# Substitutions in a minibinder against bacterial asparagine synthase

The target was a bacterial asparagine synthase (glutamine-hydrolyzing).

Target sequence: MCGICGIINITKTEPVSQVILKRMTDAISHRGPDGEGFYIDRFAGLAHRRLAIIDLSSAGHQPMISENGQFILVFNGEIYNFQELRSELEQAGHRFNSNTDSEVILISYIEWGEECVIRFNGMFAFAIWDRLNDTMFIARDRYGIKPLYYTLTPKLFIFASEQKAILEHPDVKRSVDFEGLIEYFTFQNFFY

Starting binder sequence: HSLEDLIPRLKEELGGRLTIIRIIDIDRDEPEGRYHVITIFIIINNDTGEVVIVVIEEWKRRN

This is the structural model for those sequences.
């Protein structure tokens, strides 16, 4: 079992705080007691909590970074057909550095873009940050067991495997007390 | 289709940096080899803080 979190600061003047990101991931530490990872790129940040089941090498570590440094993945789930997808991607010219379904997701997105999700057989919630195009791609299997929650406020966009991680952000706590609650509930209701 | 044609025009017209958040929620349990996709685009103008949200609902076919 793993957990994921992410922050996009909408106001461009401040980088994502690793202290805040750590507080969010600590709230979901039960999902991944064996490790944590962080990646911060300016106003975007990603975090992962790991239960080491498949690949303990540094090549399987998350956030996982593509070879050219452009794409950063956090993933919670299992892709059952990842070996078949890996074979297709190798035939298309891609090389793999790990034996993980995480790497298959990342390279699938690079090769096929957003349509990669229709090829996956499994349970998933993941996010990929594209640091060259300033694009966050987030995907969830609607009936999967892997939860993913989002909130959008005037200052930031946050996602997390559990709502309690979102509520650890100090700006979200203030919004929940007064006006952010309306946006939070509206956004969550849209995705159920 | 239409949103991806719109993004270059938005970049040119706004003149600022854009951050795009694309959220896909997919249901793959359709019996006829179709899947239901809800896509949300959150488009952020990093200079002004202005946010535009576009929601697309579609049914796609597996190849």
């Amino acid at each position: 079992m793993c957990g994921i979190c992410g922050i996009i600061n909408i106001t461009k003047t401040e980088p994502v705080s690793q202290v805040i990101l750590k507080r969010m991931t600590d709230a979901i530490s039960h999902r991944g007691p064996d490790g944590e990872g962080f990646y911060i790129d300016r106003f975007a940040g990603l975090a992962h909590r790991r239960l080491a089941i498949i690949d303990l090498s540094s090549a399987g570590h998350q956030p996982m970074i593509s070879e050219n440094g452009q794409f950063i993945l956090v993933f919670n789930g299992e892709i059952y057909n990842f070996q078949e997808l890996r074979s297709e991607l190798e035939q298309a010219g891609h090389r793999f550095n790990s034996n993980t379904d995480s790497e298959v997701i990342l390279i699938s997105y690079i090769e096929w873009g957003e349509e990669c999700v229709i090829r996956f057989n499994g349970m998933f919630a993941f996010a990929i940050w594209d640091r060259l195009n300033d694009t966050m791609f987030i995907a969830r299997d609607r009936y999967g067991i892997k939860p993913l929650y989002y909130t959008l406020t005037p200052k930031l966009f946050i996602f997390a495997s559990e709502q309690k991680a979102i509520l650890e952000h100090p700006d979200v706590k203030r919004s929940v007390d007064f006006e952010g609650l309306i946006e939070y509930f509206t956004f969550q209701n849209f995705f159920y | 289709h239409s949103l991806e044609d719109l993004i270059p025009r938005l970049k040119e017209e706004l003149g600022g940096r854009l951050t795009i958040i694309r959220i896909i929620d997919i249901d793959r349990d359709e019996p006829e080899g179709r899947y239901h996709v809800i896509t949300i685009f959150i488009i952020i103008n990093n200079d002004t803080g202005e946010v535009v949200i576009v929601v697309i609902e579609e049914w796609k076919r597996r190849n």

All structures and binding effects described here were predicted by computation, and none was measured.

## Trial 1: R17L, I23F and D27G

In the starting binder, the first parent, loop residue R17 formed a salt bridge with target D134. On the first strand, I23 rested against target I138, Y150 and F157, and D27 against target R142. After R17L, I23F and D27G, the predicted affinity was far lower.

The binder shifted, with F23 reaching target R140 and L148 but leaving F157, while L17 and G27 only grazed the target. The aromatic ring may have been too bulky, although its effect could not be separated from the others.

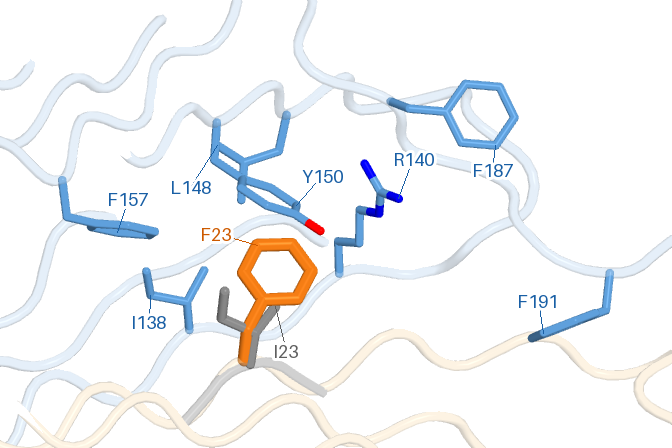
I23F, with the old side chain in gray, the new one in orange, and target residues including I138, Y150 and F157 in blue. The close-ups each come from a single predicted structure, whose polar contacts are dashed; only those that persist from model to model count as bonds in the text.

## Trial 2: T19S, I23D and I44Q

Binder T19 lay against target F43 and W129, I23 against target I138, Y150 and F157, and second-strand I44 against target I10. Relative to the parent, the variant with T19S, I23D and I44Q was predicted to bind far worse.

It could not be placed reliably on the target, so its contacts were unknown. Each substitution made a side chain facing hydrophobic residues more polar, which probably cost nonpolar packing.

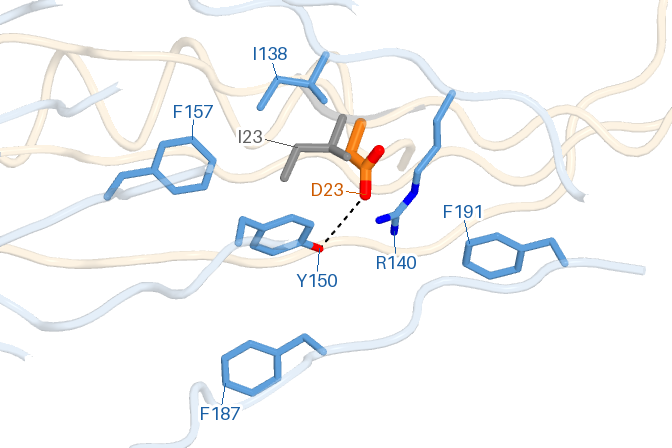
I23D among target I138, R140, Y150 and F157.

## Trial 3: L18P, N46L and D47A

Binder L18, on the first strand, brushed target N133 and D134. Loop residue N46 lightly touched target K12, F43 and D134, and its neighbor D47 had no lasting contact. As a variant of the parent, the design with L18P, N46L and D47A was a weaker predicted binder.

L46 settled against target I10 and F43, but binder D25 lost its hold on target R142. Proline lacks a backbone amide hydrogen and may have disturbed the strand, though the leucine could also have contributed.

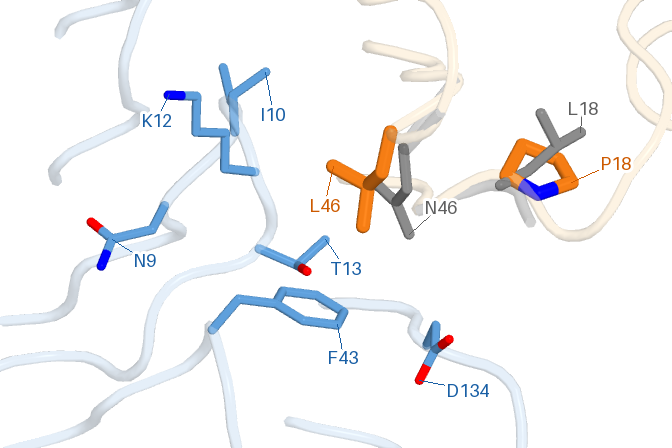
N46L and L18P with target I10, K12, F43 and D134.

## Trial 4: R17K

Binder R17 paired with target D134 but also sat near the positive charge of target R42. After R17K, the computed affinity was about the same.

K17 kept no persistent contact, which suggested that the salt bridge was worth little, perhaps because the nearby repulsion offset it.

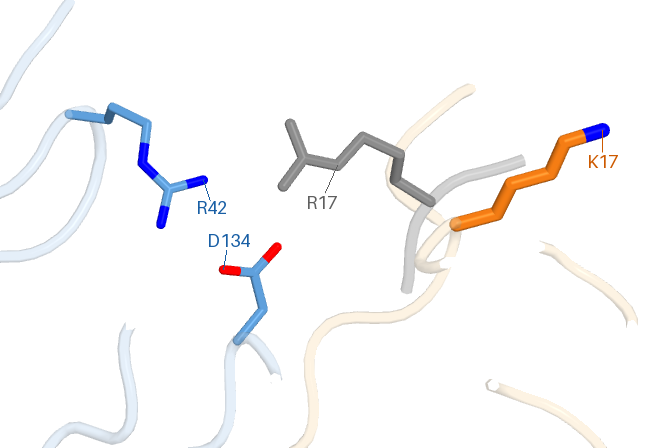
R17K with target R42 and D134.

## Trial 5: V51I

On the binder's third strand, V51 just reached target I10 and L152. Relative to the parent, V51I was expected to bind about equally well.

The longer side chain packed against target L152, while binder I40 lost touch with target F190. An extra methylene at this marginal contact apparently mattered little.

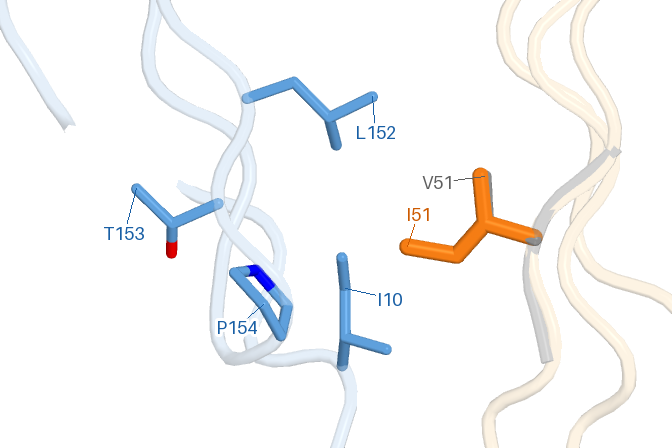
V51I near target I10 and L152.

## Trial 6: I40T

Binder I40, on the second strand, leaned on target F190. As a variant of the parent, I40T was modelled as a roughly equally effective binder.

T40 left that contact and only skimmed target Y150. Elsewhere, binder T19 lost its packing, and K11 and N46 gained hydrogen bonds to the target backbone. The F190 contact seemed dispensable.

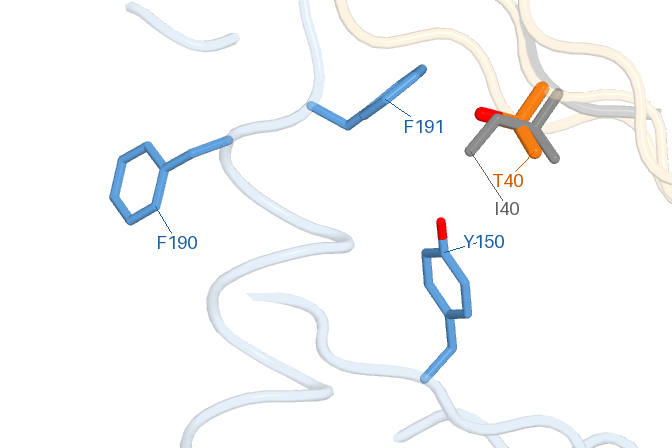
I40T with target Y150, F190 and F191.

## Trial 7: R28K, H36Q and I40V

Binder R28 hydrogen-bonded to the backbone of target F120 and G122 and formed a salt bridge with target D141. Binder H36 packed and hydrogen-bonded with target R142, and I40 touched target F190. After R28K, H36Q and I40V, the predicted affinity was essentially unchanged.

K28 bonded to the backbone of target I118 and F120, Q36 kept a hydrogen bond to target R142, and V40 made no stable contact. The new polar side chains probably stood in adequately for the old.

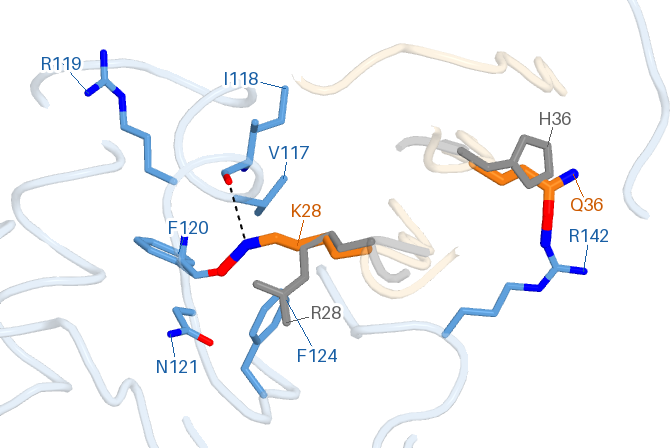
R28K and H36Q with target I118, F120 and R142.

## Trial 8: I26W

Binder I26 packed against target F124, and its backbone paired with that of target R140 and R142. Relative to the parent, I26W was predicted to bind worse.

W26 spread over target V117, I118, D141 and R142, but of the pairing only a hydrogen bond to R140 remained. Neighboring binder D25 also lost its contacts with target R142. The large indole probably pushed this part of the strand out of position.

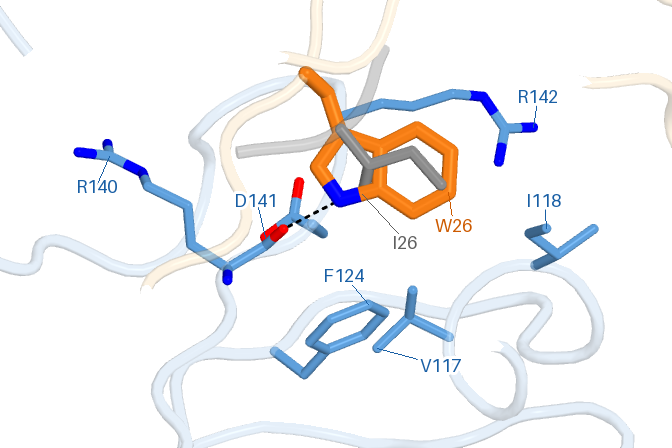
I26W among target V117, I118, F124, R140 and R142.

## Trial 9: I40V

This trial shortened binder I40, the partner of target F190, with no accompanying substitution. As a variant of the parent, I40V was computed to be about as effective a binder.

V40 had no lasting contact, and binder D27 gained a hydrogen bond to target Y143. As with threonine, the result suggested that position 40 contributed little.

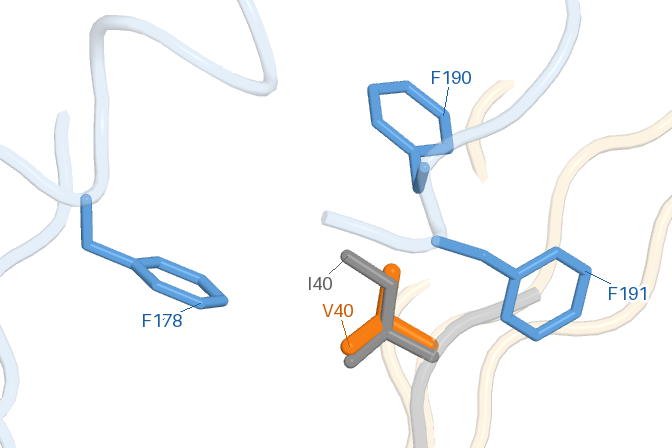
I40V with target F178, F190 and F191.

## Trial 10: T19N, R22L and D25E

Binder T19 touched target F43 and W129. R22 lay along target F137 and formed a salt bridge with target E114, while D25 formed salt bridges with target R140 and R142. After T19N, R22L and D25E, the modelled affinity was lower.

The binder moved on the target, and N19 made only glancing contacts. L22 kept the packing and backbone pairing without the salt bridge. E25 gained a hydrogen bond to target Y150 but lost the charge pairing with R142. Looser packing at 19 or the longer acid at 25 may have been responsible, but no substitution was isolated.

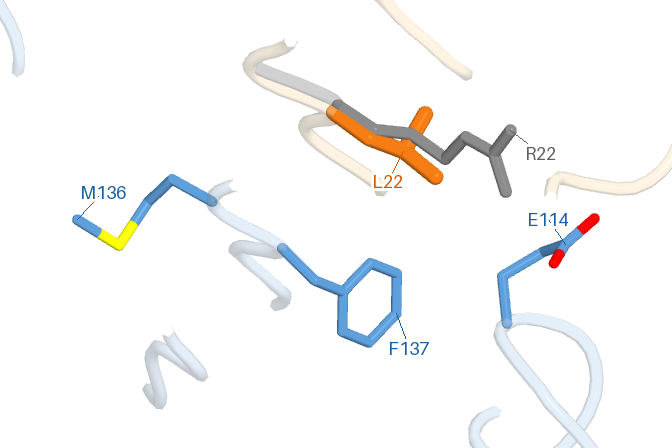
R22L beside target E114, M136 and F137.

## Trial 11: I42L

On the binder's second strand, I42 contacted target L152 and F157. Relative to the parent, I42L was predicted to bind about the same.

L42 retained target F157 but not L152, and binder K11 gained a hydrogen bond to target T135. An aliphatic side chain of the same size appeared sufficient.

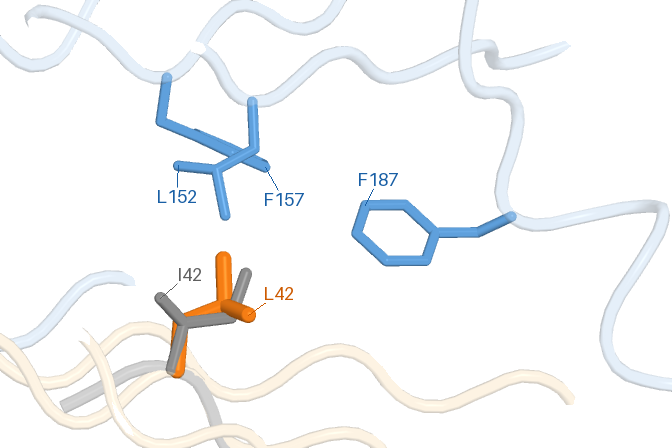
I42L with target L152, F157 and F187.

## Trial 12: R17E, I23D and D27M

Binder R17 paired with target D134, I23 sat against target I138, Y150 and F157, and D27 touched target R142. As a variant of the parent, the design with R17E, I23D and D27M was a far weaker predicted binder.

E17 formed a salt bridge with target K12 but lay near the negative D134, and M27 still touched target R142. D23 formed a salt bridge with target R140 and a hydrogen bond with Y150, giving up I138 and F157. These polar contacts probably could not repay the lost packing and the cost of desolvating a carboxylate, though the other substitutions may have shared the blame.

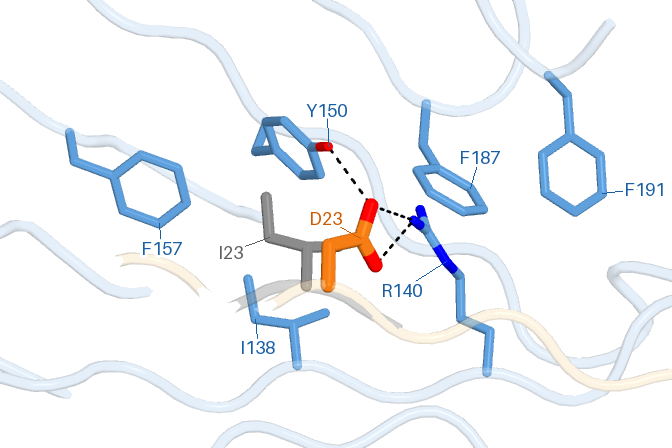
I23D with target I138, R140, Y150 and F157.

## Trial 13: I21E

First-strand binder residue I21 nestled among target I8, M136 and F157. After I21E, the predicted affinity was far lower.

E21 held on only to target F157, the binder shifted, and binder D25 and H36 lost hydrogen bonds to target R142. This substitution acted alone, and the likeliest explanation was a charge forced into a hydrophobic patch.

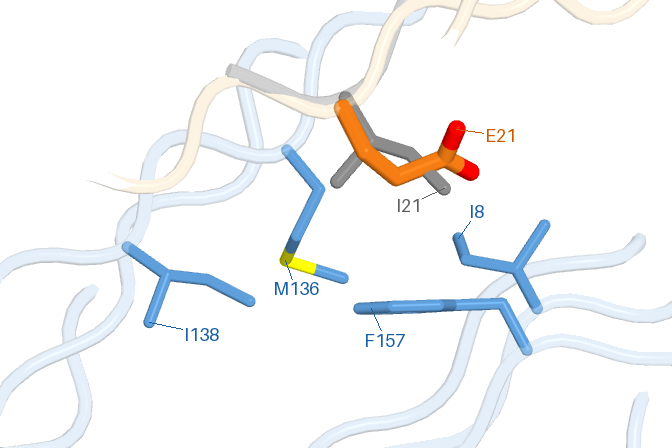
I21E among target I8, M136, I138 and F157.

## Trial 14: N46S

Binder loop residue N46 made only faint contact with target K12, F43 and D134. Relative to the parent, N46S was predicted to bind better, and it became the new parent.

S46 packed against target K12, which also gained a hydrogen bond to the backbone of binder G16, although some packing by binder T19 and I42 was lost. The smaller side chain may have let the lysine settle against the binder's loops.

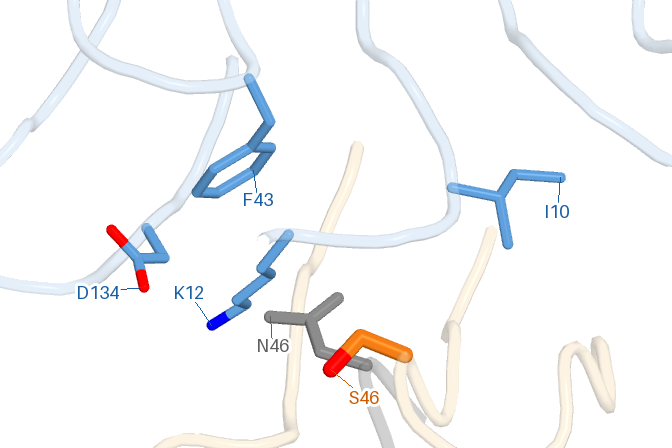
N46S near target I10, K12, F43 and D134.

## Trial 15: L18F

In the new parent, the backbone of binder L18 hydrogen-bonded to target K12. As a variant of that parent, L18F was a weaker binder in the prediction.

F18 only brushed target K12 and D134, and the backbone bonds from binder positions 16 and 18 to that lysine disappeared. Binder T19 bonded to it instead. The larger ring may have upset the local backbone arrangement.

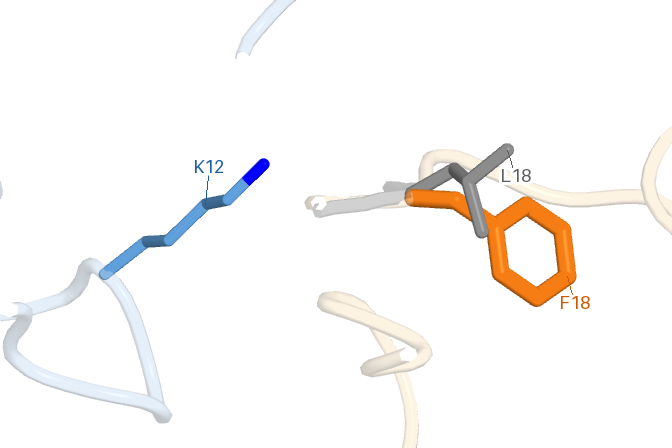
L18F beside target K12.

## Trial 16: R22K

Binder R22 packed against target E114 and F137, formed a salt bridge with the glutamate, and paired its backbone with target M136 and I138. After R22K, the computed affinity was about the same.

K22 preserved all these interactions, which probably explained the result but left open whether the positive charge was needed.

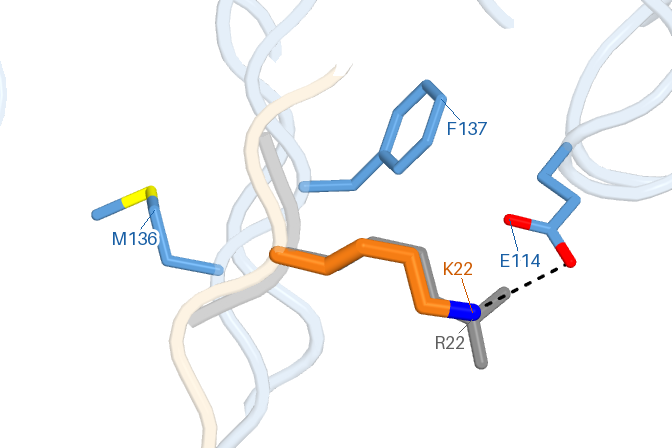
R22K with target E114, M136 and F137.

## Trial 17: K11R, R22E and I26V

K11, on the binder's helix, had no persistent contact. R22 formed its salt bridge with target E114, and I26 in this parent touched target V117, I118 and F124. Relative to the parent, the variant with K11R, R22E and I26V was expected to bind better, and all three were carried forward alongside N46S.

R11 packed against target N133 and hydrogen-bonded to its backbone and to target T135. E22 kept its packing and backbone pairing despite facing the like charge of target E114. V26 retained target V117 and its own backbone pairing. The arginine's new contacts were a plausible source of the gain, but none of the three was tested alone.

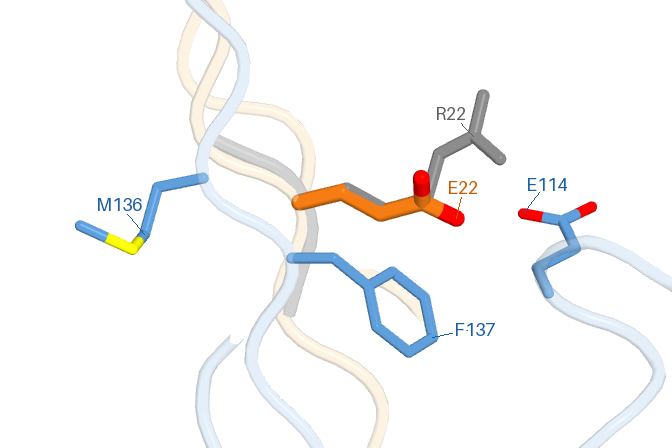
R22E beside target E114, M136 and F137.

## Trial 18: I21M, D27L and F41I

Binder I21 packed among target I8, M136 and F157. D27 now formed a salt bridge with target R142 and a hydrogen bond with Y143, while binder F41 scarcely reached target E114. As a variant of the parent, the design with I21M, D27L and F41I was a weaker predicted binder.

The binder shifted, and M21 kept only target F157. L27 lay against target R142 and Y143 without the polar bonds, and I41 made no lasting contact. Poorer filling of the hydrophobic patch, loss of the aspartate's bonds, or both could have explained the decline.

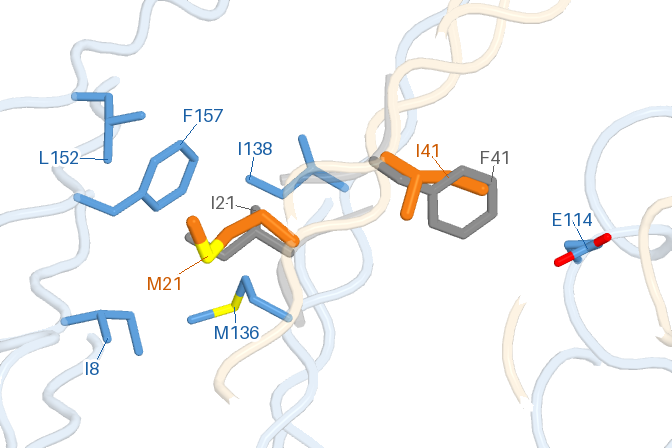
I21M and F41I with target I8, E114, M136 and F157.

## The final design

The best design was the one from trial 17, carrying K11R, R22E, I26V and N46S. It was predicted to bind better than the starting design, and its interface was modelled with confidence.

Final binder sequence: HSLEDLIPRLREELGGRLTIIEIIDVDRDEPEGRYHVITIFIIINSDTGEVVIVVIEEWKRRN

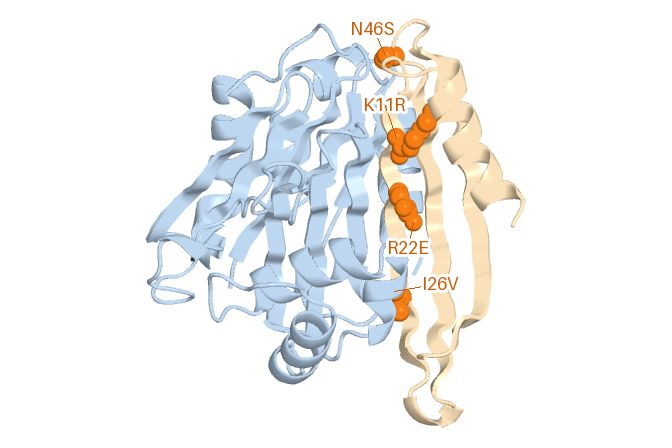
The final complex, with the target in pale blue, the binder in pale orange, and the side chains changed by K11R, R22E, I26V and N46S as orange spheres.

## What the predictions favored

The predictions favored a binder strand laid along the target's strand, with binder positions 20, 22, 24 and 26 making backbone hydrogen bonds to the stretch from target D134 to R142. Isoleucine was preferred at binder position 21, against target I8, M136 and F157, and at 23, against target I138, Y150 and F157. Every variant that replaced either fared worse, although only I21E was tested alone.

At binder position 26, the predictions favored a compact, branched valine or isoleucine. Position 22 accepted long side chains of either charge that lay against target F137. Near target R140, R142 and Y143, the best design kept aspartates at binder positions 25 and 27, along with hydrogen-bonding side chains at 28 and 36. At the other end of the interface, a small serine at 46 was favored beside target K12, and arginine at 11 may have helped by reaching target N133 and T135. Binder positions 17, 40, 42 and 51 tolerated modest changes without predicted gain.

The changes to avoid, by these predictions, were above all acidic residues at 21 or 23, followed by bulky aromatics at 18, 26 and probably 23, and possibly proline at 18. New side-chain contacts did not appear to make up for disturbed strand pairing or a poorly filled hydrophobic patch.